Client: My target is the acyl carrier protein from Streptomyces: MGKAYGVVADILVGKFQFTEGELSPGATLEEIDLDSLGRVEFALTLRESTGVPFGDDQITLDTTLGEIADAVEAAWGAGTAVAPR
My starting nanobody, numbered sequentially along the chain, is: QVQLVESGGGSVQAGGSLRLSCAASGNLSSSAIVGWFRQAPGKEREGVAALFPKFGITYYADSVKGRFTVSLDNAKNTVYLQMNSLKPEDTALYYCAAATKFSGGNPFDPSGMDYWGQGTQVTVSA

The predicted pose of the binder on its target:
């Protein structure tokens, strides 16, 4: 798994009490059962942790963890956000 | 399979504007990434702008930030590059490109793209 996926997974494990076994790049937010309040809080945490300007409505039930990680990795590669230490 | 056709290139004086279009035969909104690249004579092809259709997030090379804007019109299945405040160093053959899967790392790496247009020439005179 890439470094960006690790950041996404760490947020879910650390702040949202998921286990690593519940997560995979192909899993949707619906499949891991992240509720509507959790999705809002997750989007906020992603923006704060990665600097990627995810919009309030861009992370939805059918979004996969891998798709989120791809957007984060692209921002790091383009120099628009800083990868965490 | 996706066919990409660029248009809108031409000659303009420095400080001017041009808008490039890239019409696609396939659904660009299902691409992981769509981008604009350019190649000046004697230089390697470089990415200048990219867009993730899923998130609507755009990425720009430092040399064009604030001057270029990439956008996607899903109804017309067309990606645009609005180029403002053009400089002679923007002179290049401009290519539209897309990939069905983002391979990670640098969105401006040409090797990550699956489909390419034939290019449209932009010439900026001093």
């Amino acid at each position: 798994m890439g470094k960006a996926y690790g950041v996404v997974a760490d947020i879910l494990v650390g702040k949202f009490q998921f286990t690593e076994g519940e997560l995979s790049p192909g899993a949707t937010l619906e499949e891991i059962d992240l509720d509507s309040l959790g999705r809002v809080e997750f989007a906020l945490t992603l923006r704060e942790s990665t600097g990627v300007p995810f919009g309030d409505d861009q992370i939805t039930l059918d979004t996969t963890l891998g798709e989120i990680a791809d957007a984060v990795e692209a921002a790091w590669g383009a120099g628009t956000a800083v990868a965490p230490r | 399979q996706v066919q990409l056709v660029e248009s809108g290139g031409g000659s303009v004086q420095a400080g001017g504007s041009l808008r490039l279009s890239c019409a696609a035969s396939g659904n660009l909104s299902s691409s992981a990434i769509v981008g604009w690249f350019r190649q000046a004579p004697g230089k390697e092809r470089e990415g200048v702008a990219a867009l993730f259709p899923k998130f609507g997030i755009t990425y720009y090379a430092d040399s064009v930030k604030g001057r270029f804007t990439v956008s996607l019109d899903n109804a017309k299945n067309t990606v645009y590059l609005q180029m403002n405040s053009l400089k002679p160093e923007d002179t290049a053959l401009y290519y539209c490109a897309a990939a069905t899967k983002f391979s990670g790392g640098n969105p401006f790496d040409p090797s990550g793209m699956d489909y390419w247009g034939q290019g449209t020439q932009v010439t900026v005179s001093a």

Consultant: All structures here are modeled, so every binding effect is a prediction rather than a measurement.

Client: Can I order G56L, Y59M, F102Y and G105N together without losing binding?

Consultant: Yes, predicted binding improves greatly, making this the template. In CDR2, L56 rests against target Q58, which glycine only grazed. M59 keeps tyrosine's contacts with target A74, A75 and A78 but loses its hydrogen bond to A71's backbone. Framework K65 gains a bond to target G79's backbone. CDR3 positions 102 and 105 loosen, so better nonpolar fit in CDR2 may explain the gain.

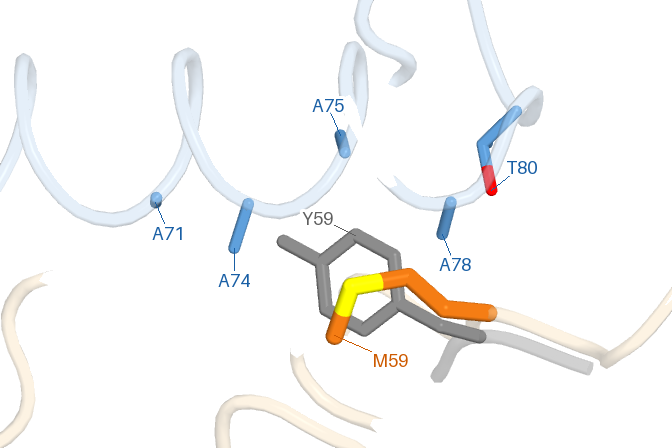
Y59M beside target A71, A74, A75 and A78, with the old side chain gray, the new orange and target residues blue. Only one of the repeated predictions is pictured each time, with dashes for its possible hydrogen bonds; a bond that most other predictions lack is treated as absent in the text.

Client: Quick check on F52Y with N105G: gain, loss or wash?

Consultant: A predicted loss, so the template stays. Y52 in CDR2 keeps target A71 and A74 but leaves D70, while position 105 remains peripheral. Binder K54 also loses its salt bridge to target D62, though the cause is unclear.

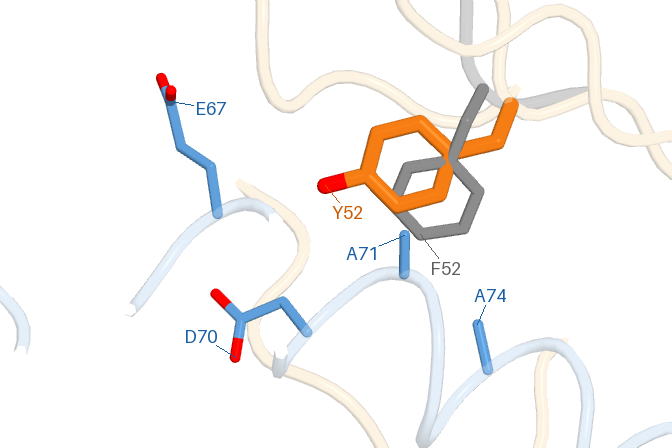
F52Y with target D70, A71 and A74.

Client: I'm worried F52L with M59Y might wreck binding. Should I be?

Consultant: Yes, binding is predicted to worsen sharply. Leucine keeps only target A71 of the three helix residues the ring covered. Y59 regains its backbone bond, but binder L56, I57 and K65 each lose a contact, suggesting a poorer fit overall.

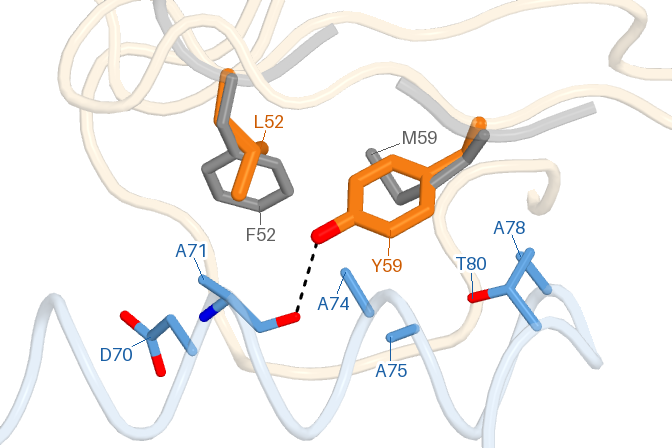
M59Y and F52L with target D70, A71, A74 and A75.

Client: Can I safely order Y102H with N105H?

Consultant: No, binding likely drops steeply. H102 sits closer to target A74 but leaves D70, and H105 grazes only A74, where asparagine skimmed four helix residues. Binder K54's bridge to target D62 also goes. These small shifts don't fully explain the drop.

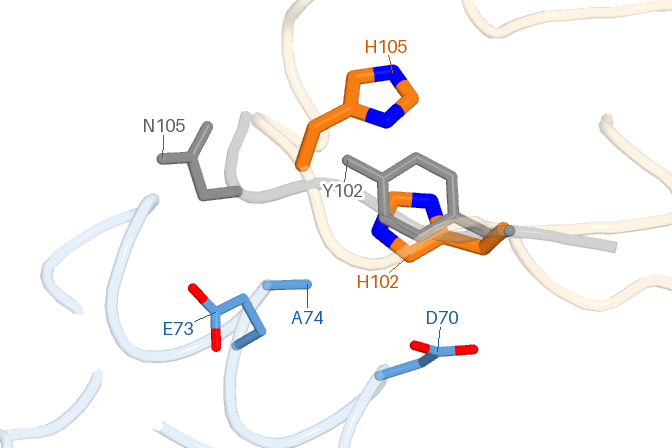
N105H and Y102H with target D70, E73 and A74.

Client: And I57L, M59Y, Y102F and N105G: gain, loss or wash?

Consultant: A large predicted loss. L57 adds target P53, Y59 adds T80 and the A71 backbone bond, and F102 settles onto D70 and A74. Binder L56 loses its hold on target Q58, but the contacts otherwise look richer and leave the result unexplained.

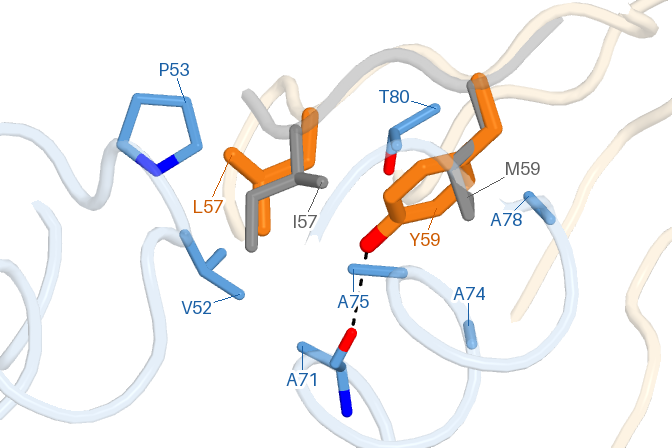
M59Y and I57L with target V52, P53, A71 and T80.

Client: Should I worry about F52Y with P53I?

Consultant: No, the pair should enhance binding, and it becomes the template. Y52 now keeps target D70, A71 and A74, and binder I57 gains target P53, although K54's bridge to target D62 goes. I53 makes no lasting contact; replacing the rigid proline may let CDR2 settle differently.

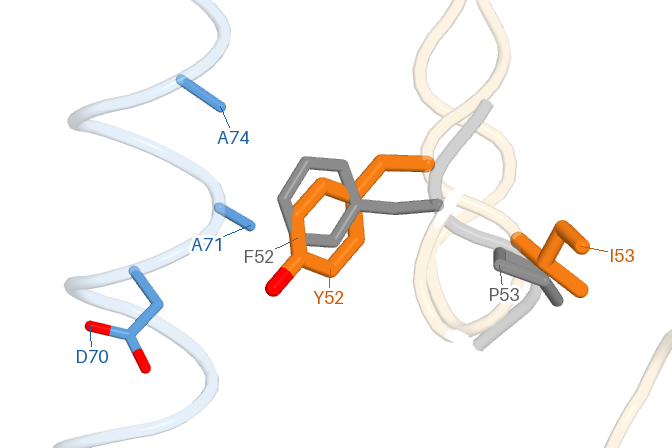
F52Y and P53I with target D70, A71 and A74.

Client: Can I order L56P, T58I, G104S and P107S without losing binding?

Consultant: No, expect a large drop, with no reliable binding arrangement predicted. Binder L56 lay against target Q58 and P107 against A78, while T58 and G104 were marginal. Changing prolines and a glycine could distort both loops.

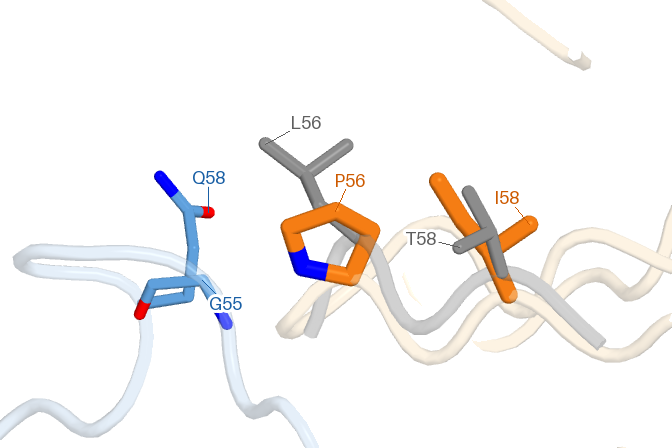
L56P and T58I laid onto the template's pose, near target G55 and Q58.

Client: Quick check on L56Y with I57Y?

Consultant: A large predicted loss. Y56 only brushes target Q58. Y57 gains target A75 and a hydrogen bond to T80 but abandons F54, and binder F55 trades its backbone bond to target G55 for one to Q58. The rings may be too bulky here.

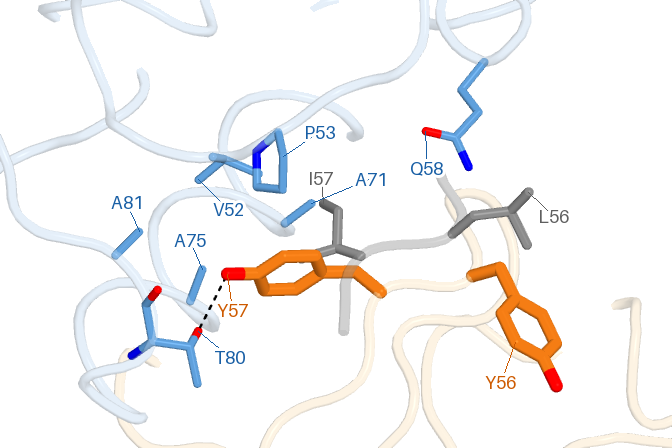
I57Y and L56Y with target V52, P53, Q58, A75 and T80.

Client: Might F55P with F108L wreck binding?

Consultant: Yes, predicted binding collapses, leaving no dependable pose. Binder F55 nestled among target F54, Q58, I59, T63, E67, I68 and A71, with a backbone bond to G55. Proline lacks both its reach and its backbone NH. The ring at 108, which covered target A78, goes too.

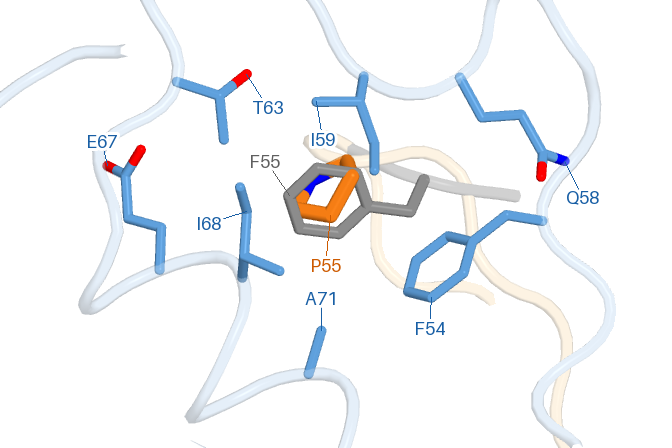
F55P with target F54, I59, I68 and A71.

Client: Can I safely order Y52N, L56G, M59Y and S103R?

Consultant: No, binding likely falls sharply, and the model can't place the nanobody with confidence. Positions 52 and 56 shed side-chain bulk that covered the target's helix and Q58, and M59's flexible chain goes. Any benefit from arginine near target D70, which S103 grazed, is unknown.

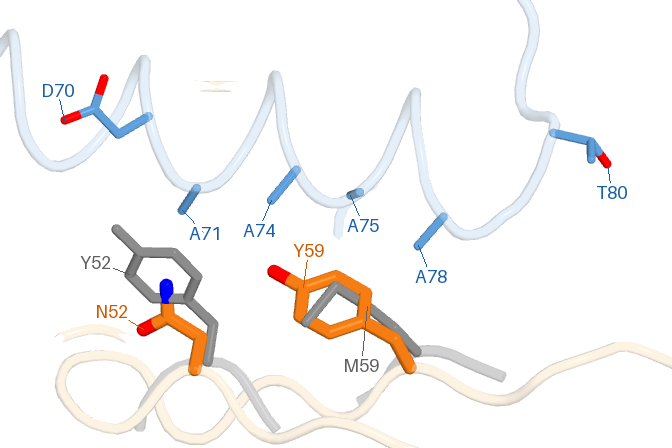
M59Y and Y52N with target D70, A71, A74 and A75.

Client: Y52L with K54N: gain, loss or wash?

Consultant: A large predicted loss, with no trustworthy pose. The pair removes the ring over target D70, A71 and A74 and the lysine that touched T63 and formed a salt bridge with E67. Short, neutral asparagine cannot supply that charge pairing.

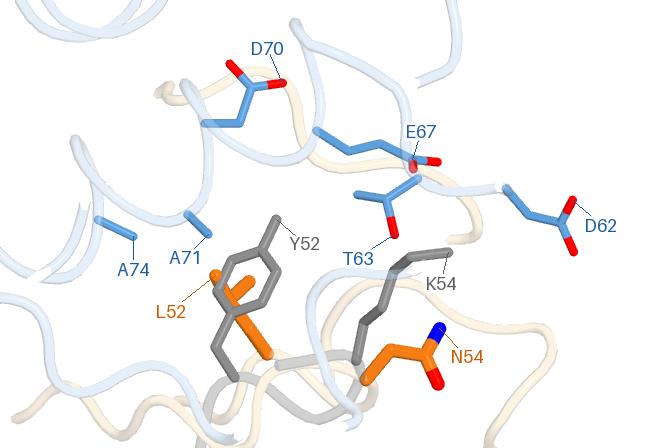
Y52L and K54N with target T63, E67, D70 and A74.

Client: I'm uneasy about T58W with A99V. Should I be?

Consultant: No, predicted binding improves, and this becomes the template. W58 only skims target T80, as threonine did, and position 99 still makes no steady contact. Binder P107 gains target A74, while K54 lies less snugly against E67. The benefit may be indirect; the contacts don't explain it.

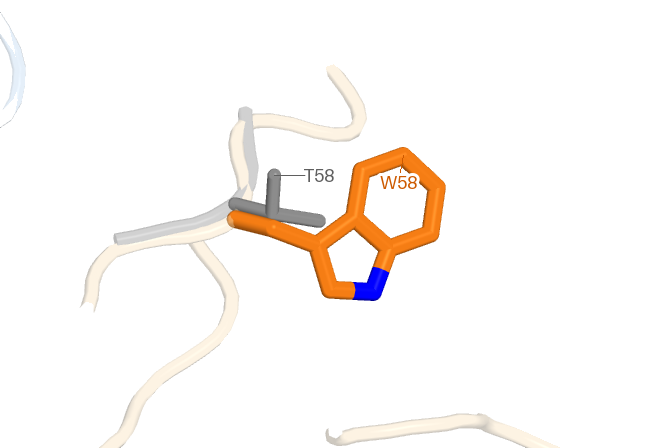
T58W, with no target residue close enough to be drawn.

Client: Can I order Y52P, F55L, P107W and F108M without losing binding?

Consultant: No, expect a steep drop and no convincing complex. Three aromatic contacts go at once: binder Y52 on target A71 and A74, F55 in its pocket, and F108 on A78. Tryptophan may also crowd the helix where P107 fitted.

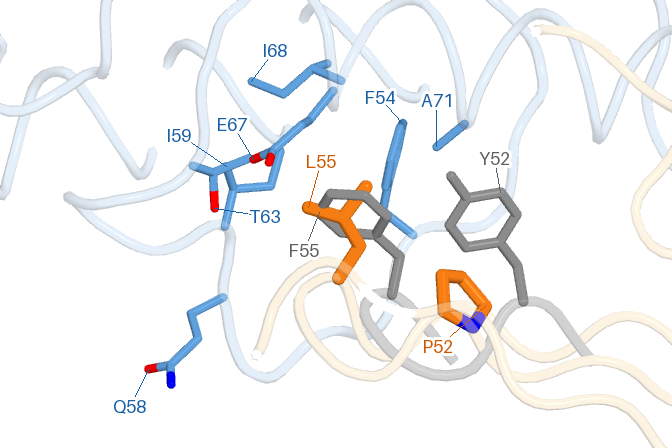
F55L and Y52P with target F54, I59, I68 and A71.

Client: Quick check on N105G with S111G?

Consultant: A predicted wash, so the template stays. G105's backbone forms a hydrogen bond with target E73, which asparagine only brushed, and binder Y102 gains one to A74's backbone. Position 111 stays clear of the target. Extra glycine flexibility may offset the new bonds.

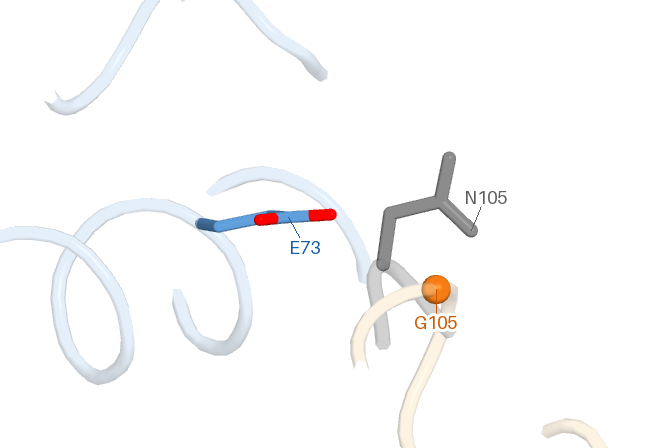
N105G with target E73.

Client: Should K54V with F108I worry me?

Consultant: Yes, binding is predicted to worsen greatly, with no credible pose. Valine cannot keep the salt bridge to target E67, and isoleucine replaces the flat ring on A78 with a branched chain. Either could be responsible.

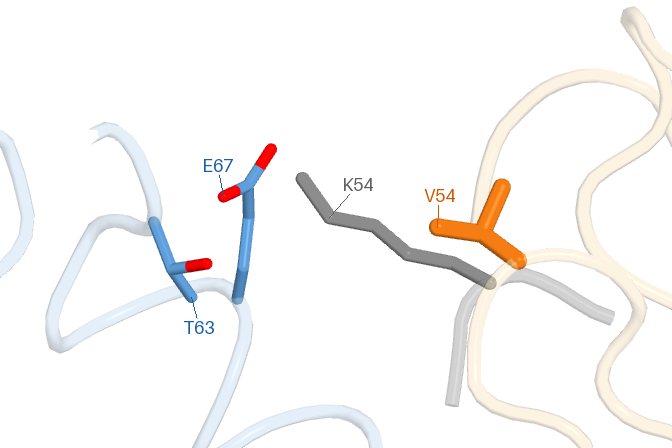
K54V laid onto the template's pose, near target T63 and E67.

Client: Can I safely order I57Y, Y102F, N105G and F108I?

Consultant: No, binding likely drops heavily, and the placement becomes uncertain. Binder I57 fitted against target V52, P53 and F54, and F108 against A78. Both change shape substantially, making them likelier culprits than the lost hydroxyl at 102 or peripheral 105.

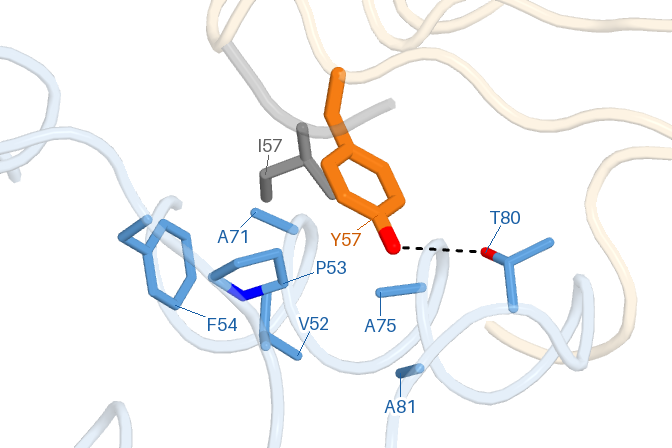
I57Y with target V52, P53 and F54.

Client: F55L, Y102F, G104D and N105Q: gain, loss or wash?

Consultant: A large predicted loss. L55 keeps only target F54, Q58 and A71 and loses the backbone bond. D104 bonds to target G2's backbone but brings negative charge near D70 and E73. F102 holds target A74, and Q105 loses touch. An underfilled pocket and repulsion are plausible causes.

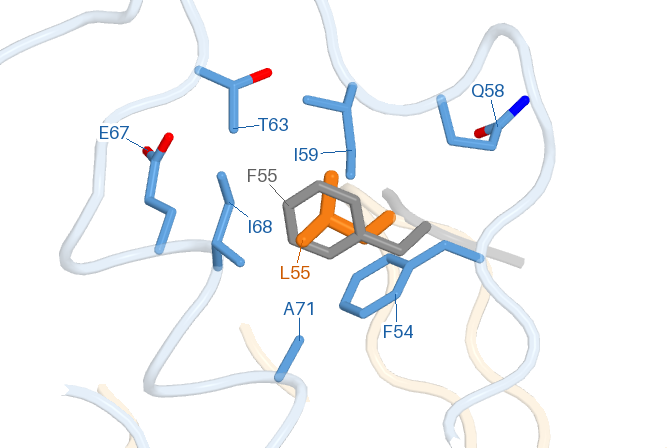
F55L with target F54, Q58, I59, I68 and A71.

Client: Might Y102M with N106S hurt binding?

Consultant: Yes, binding is predicted to weaken. M102 still meets target A74, and S106 bonds to the backbone of G77, which asparagine only grazed. The contacts offer no clear reason.

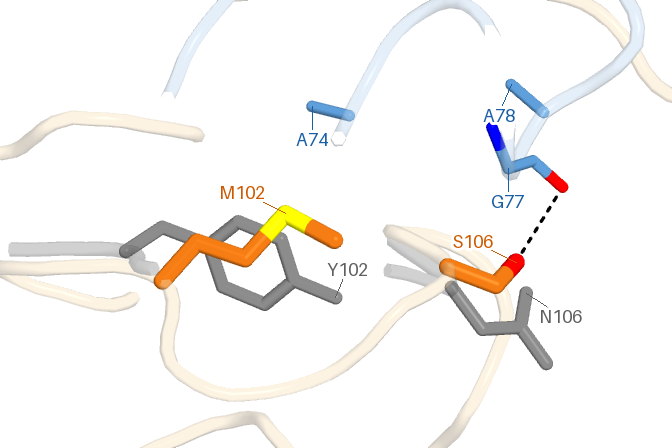
Y102M and N106S with target A74, G77 and A78.

Client: Can I order F55V with W58S without losing binding?

Consultant: No, expect a large drop. Valine reaches only target F54 and loses the bond to G55, while S58 skims T80 as tryptophan did. Binder K54 gains a bond to target D62's backbone, but the emptied pocket probably matters more.

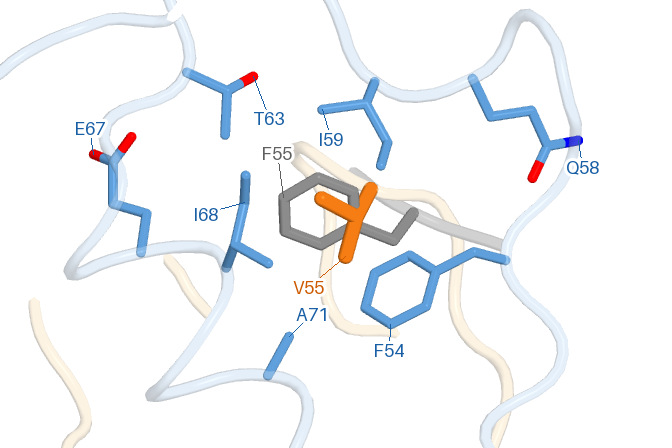
F55V with target F54, Q58, I59, I68 and A71.

Client: Which design comes out best?

Consultant: The template carrying F52Y, P53I, G56L, T58W, Y59M, A99V, F102Y and G105N, predicted to bind far better than the start: QVQLVESGGGSVQAGGSLRLSCAASGNLSSSAIVGWFRQAPGKEREGVAALYIKFLIWMYADSVKGRFTVSLDNAKNTVYLQMNSLKPEDTALYYCAAVTKYSGNNPFDPSGMDYWGQGTQVTVSA

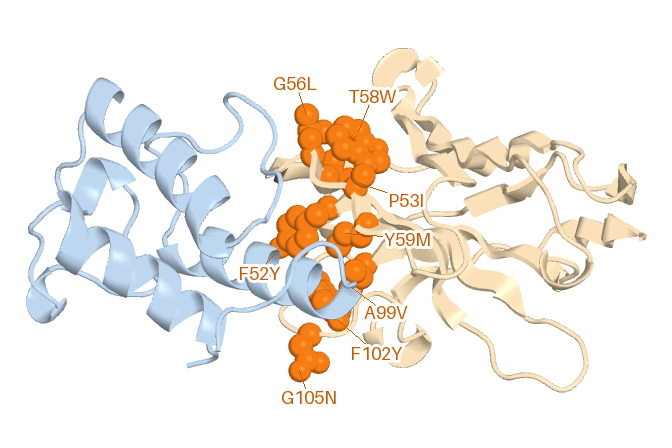
The final complex, with the target pale blue, the binder pale orange and the side chains that differ from the start as orange spheres.

Client: What does this target want from a binder?

Consultant: The predictions favor a largely nonpolar surface centered on CDR2, though mutations always come in groups, so individual roles are inferred. Binder position 55 wants phenylalanine, filling the pocket around target F54, I59, I68 and A71. Aromatics at 52, 102 and 108, with P107, cover the helix's small alanines, A71, A74 and A78. Aliphatic L56, I57 and M59 suit target Q58, the V52 to F54 stretch, and A75 and A78, respectively. Binder K54 supplies positive charge for target E67, and K65 bonds to G79's backbone.

The predictions argue against shrinking 52 or 55, replacing F108, neutralizing 54, putting tyrosine at 57 or 59, and placing an acid near target D70 and E73. Extra hydrogen bonds do not reliably improve predicted binding.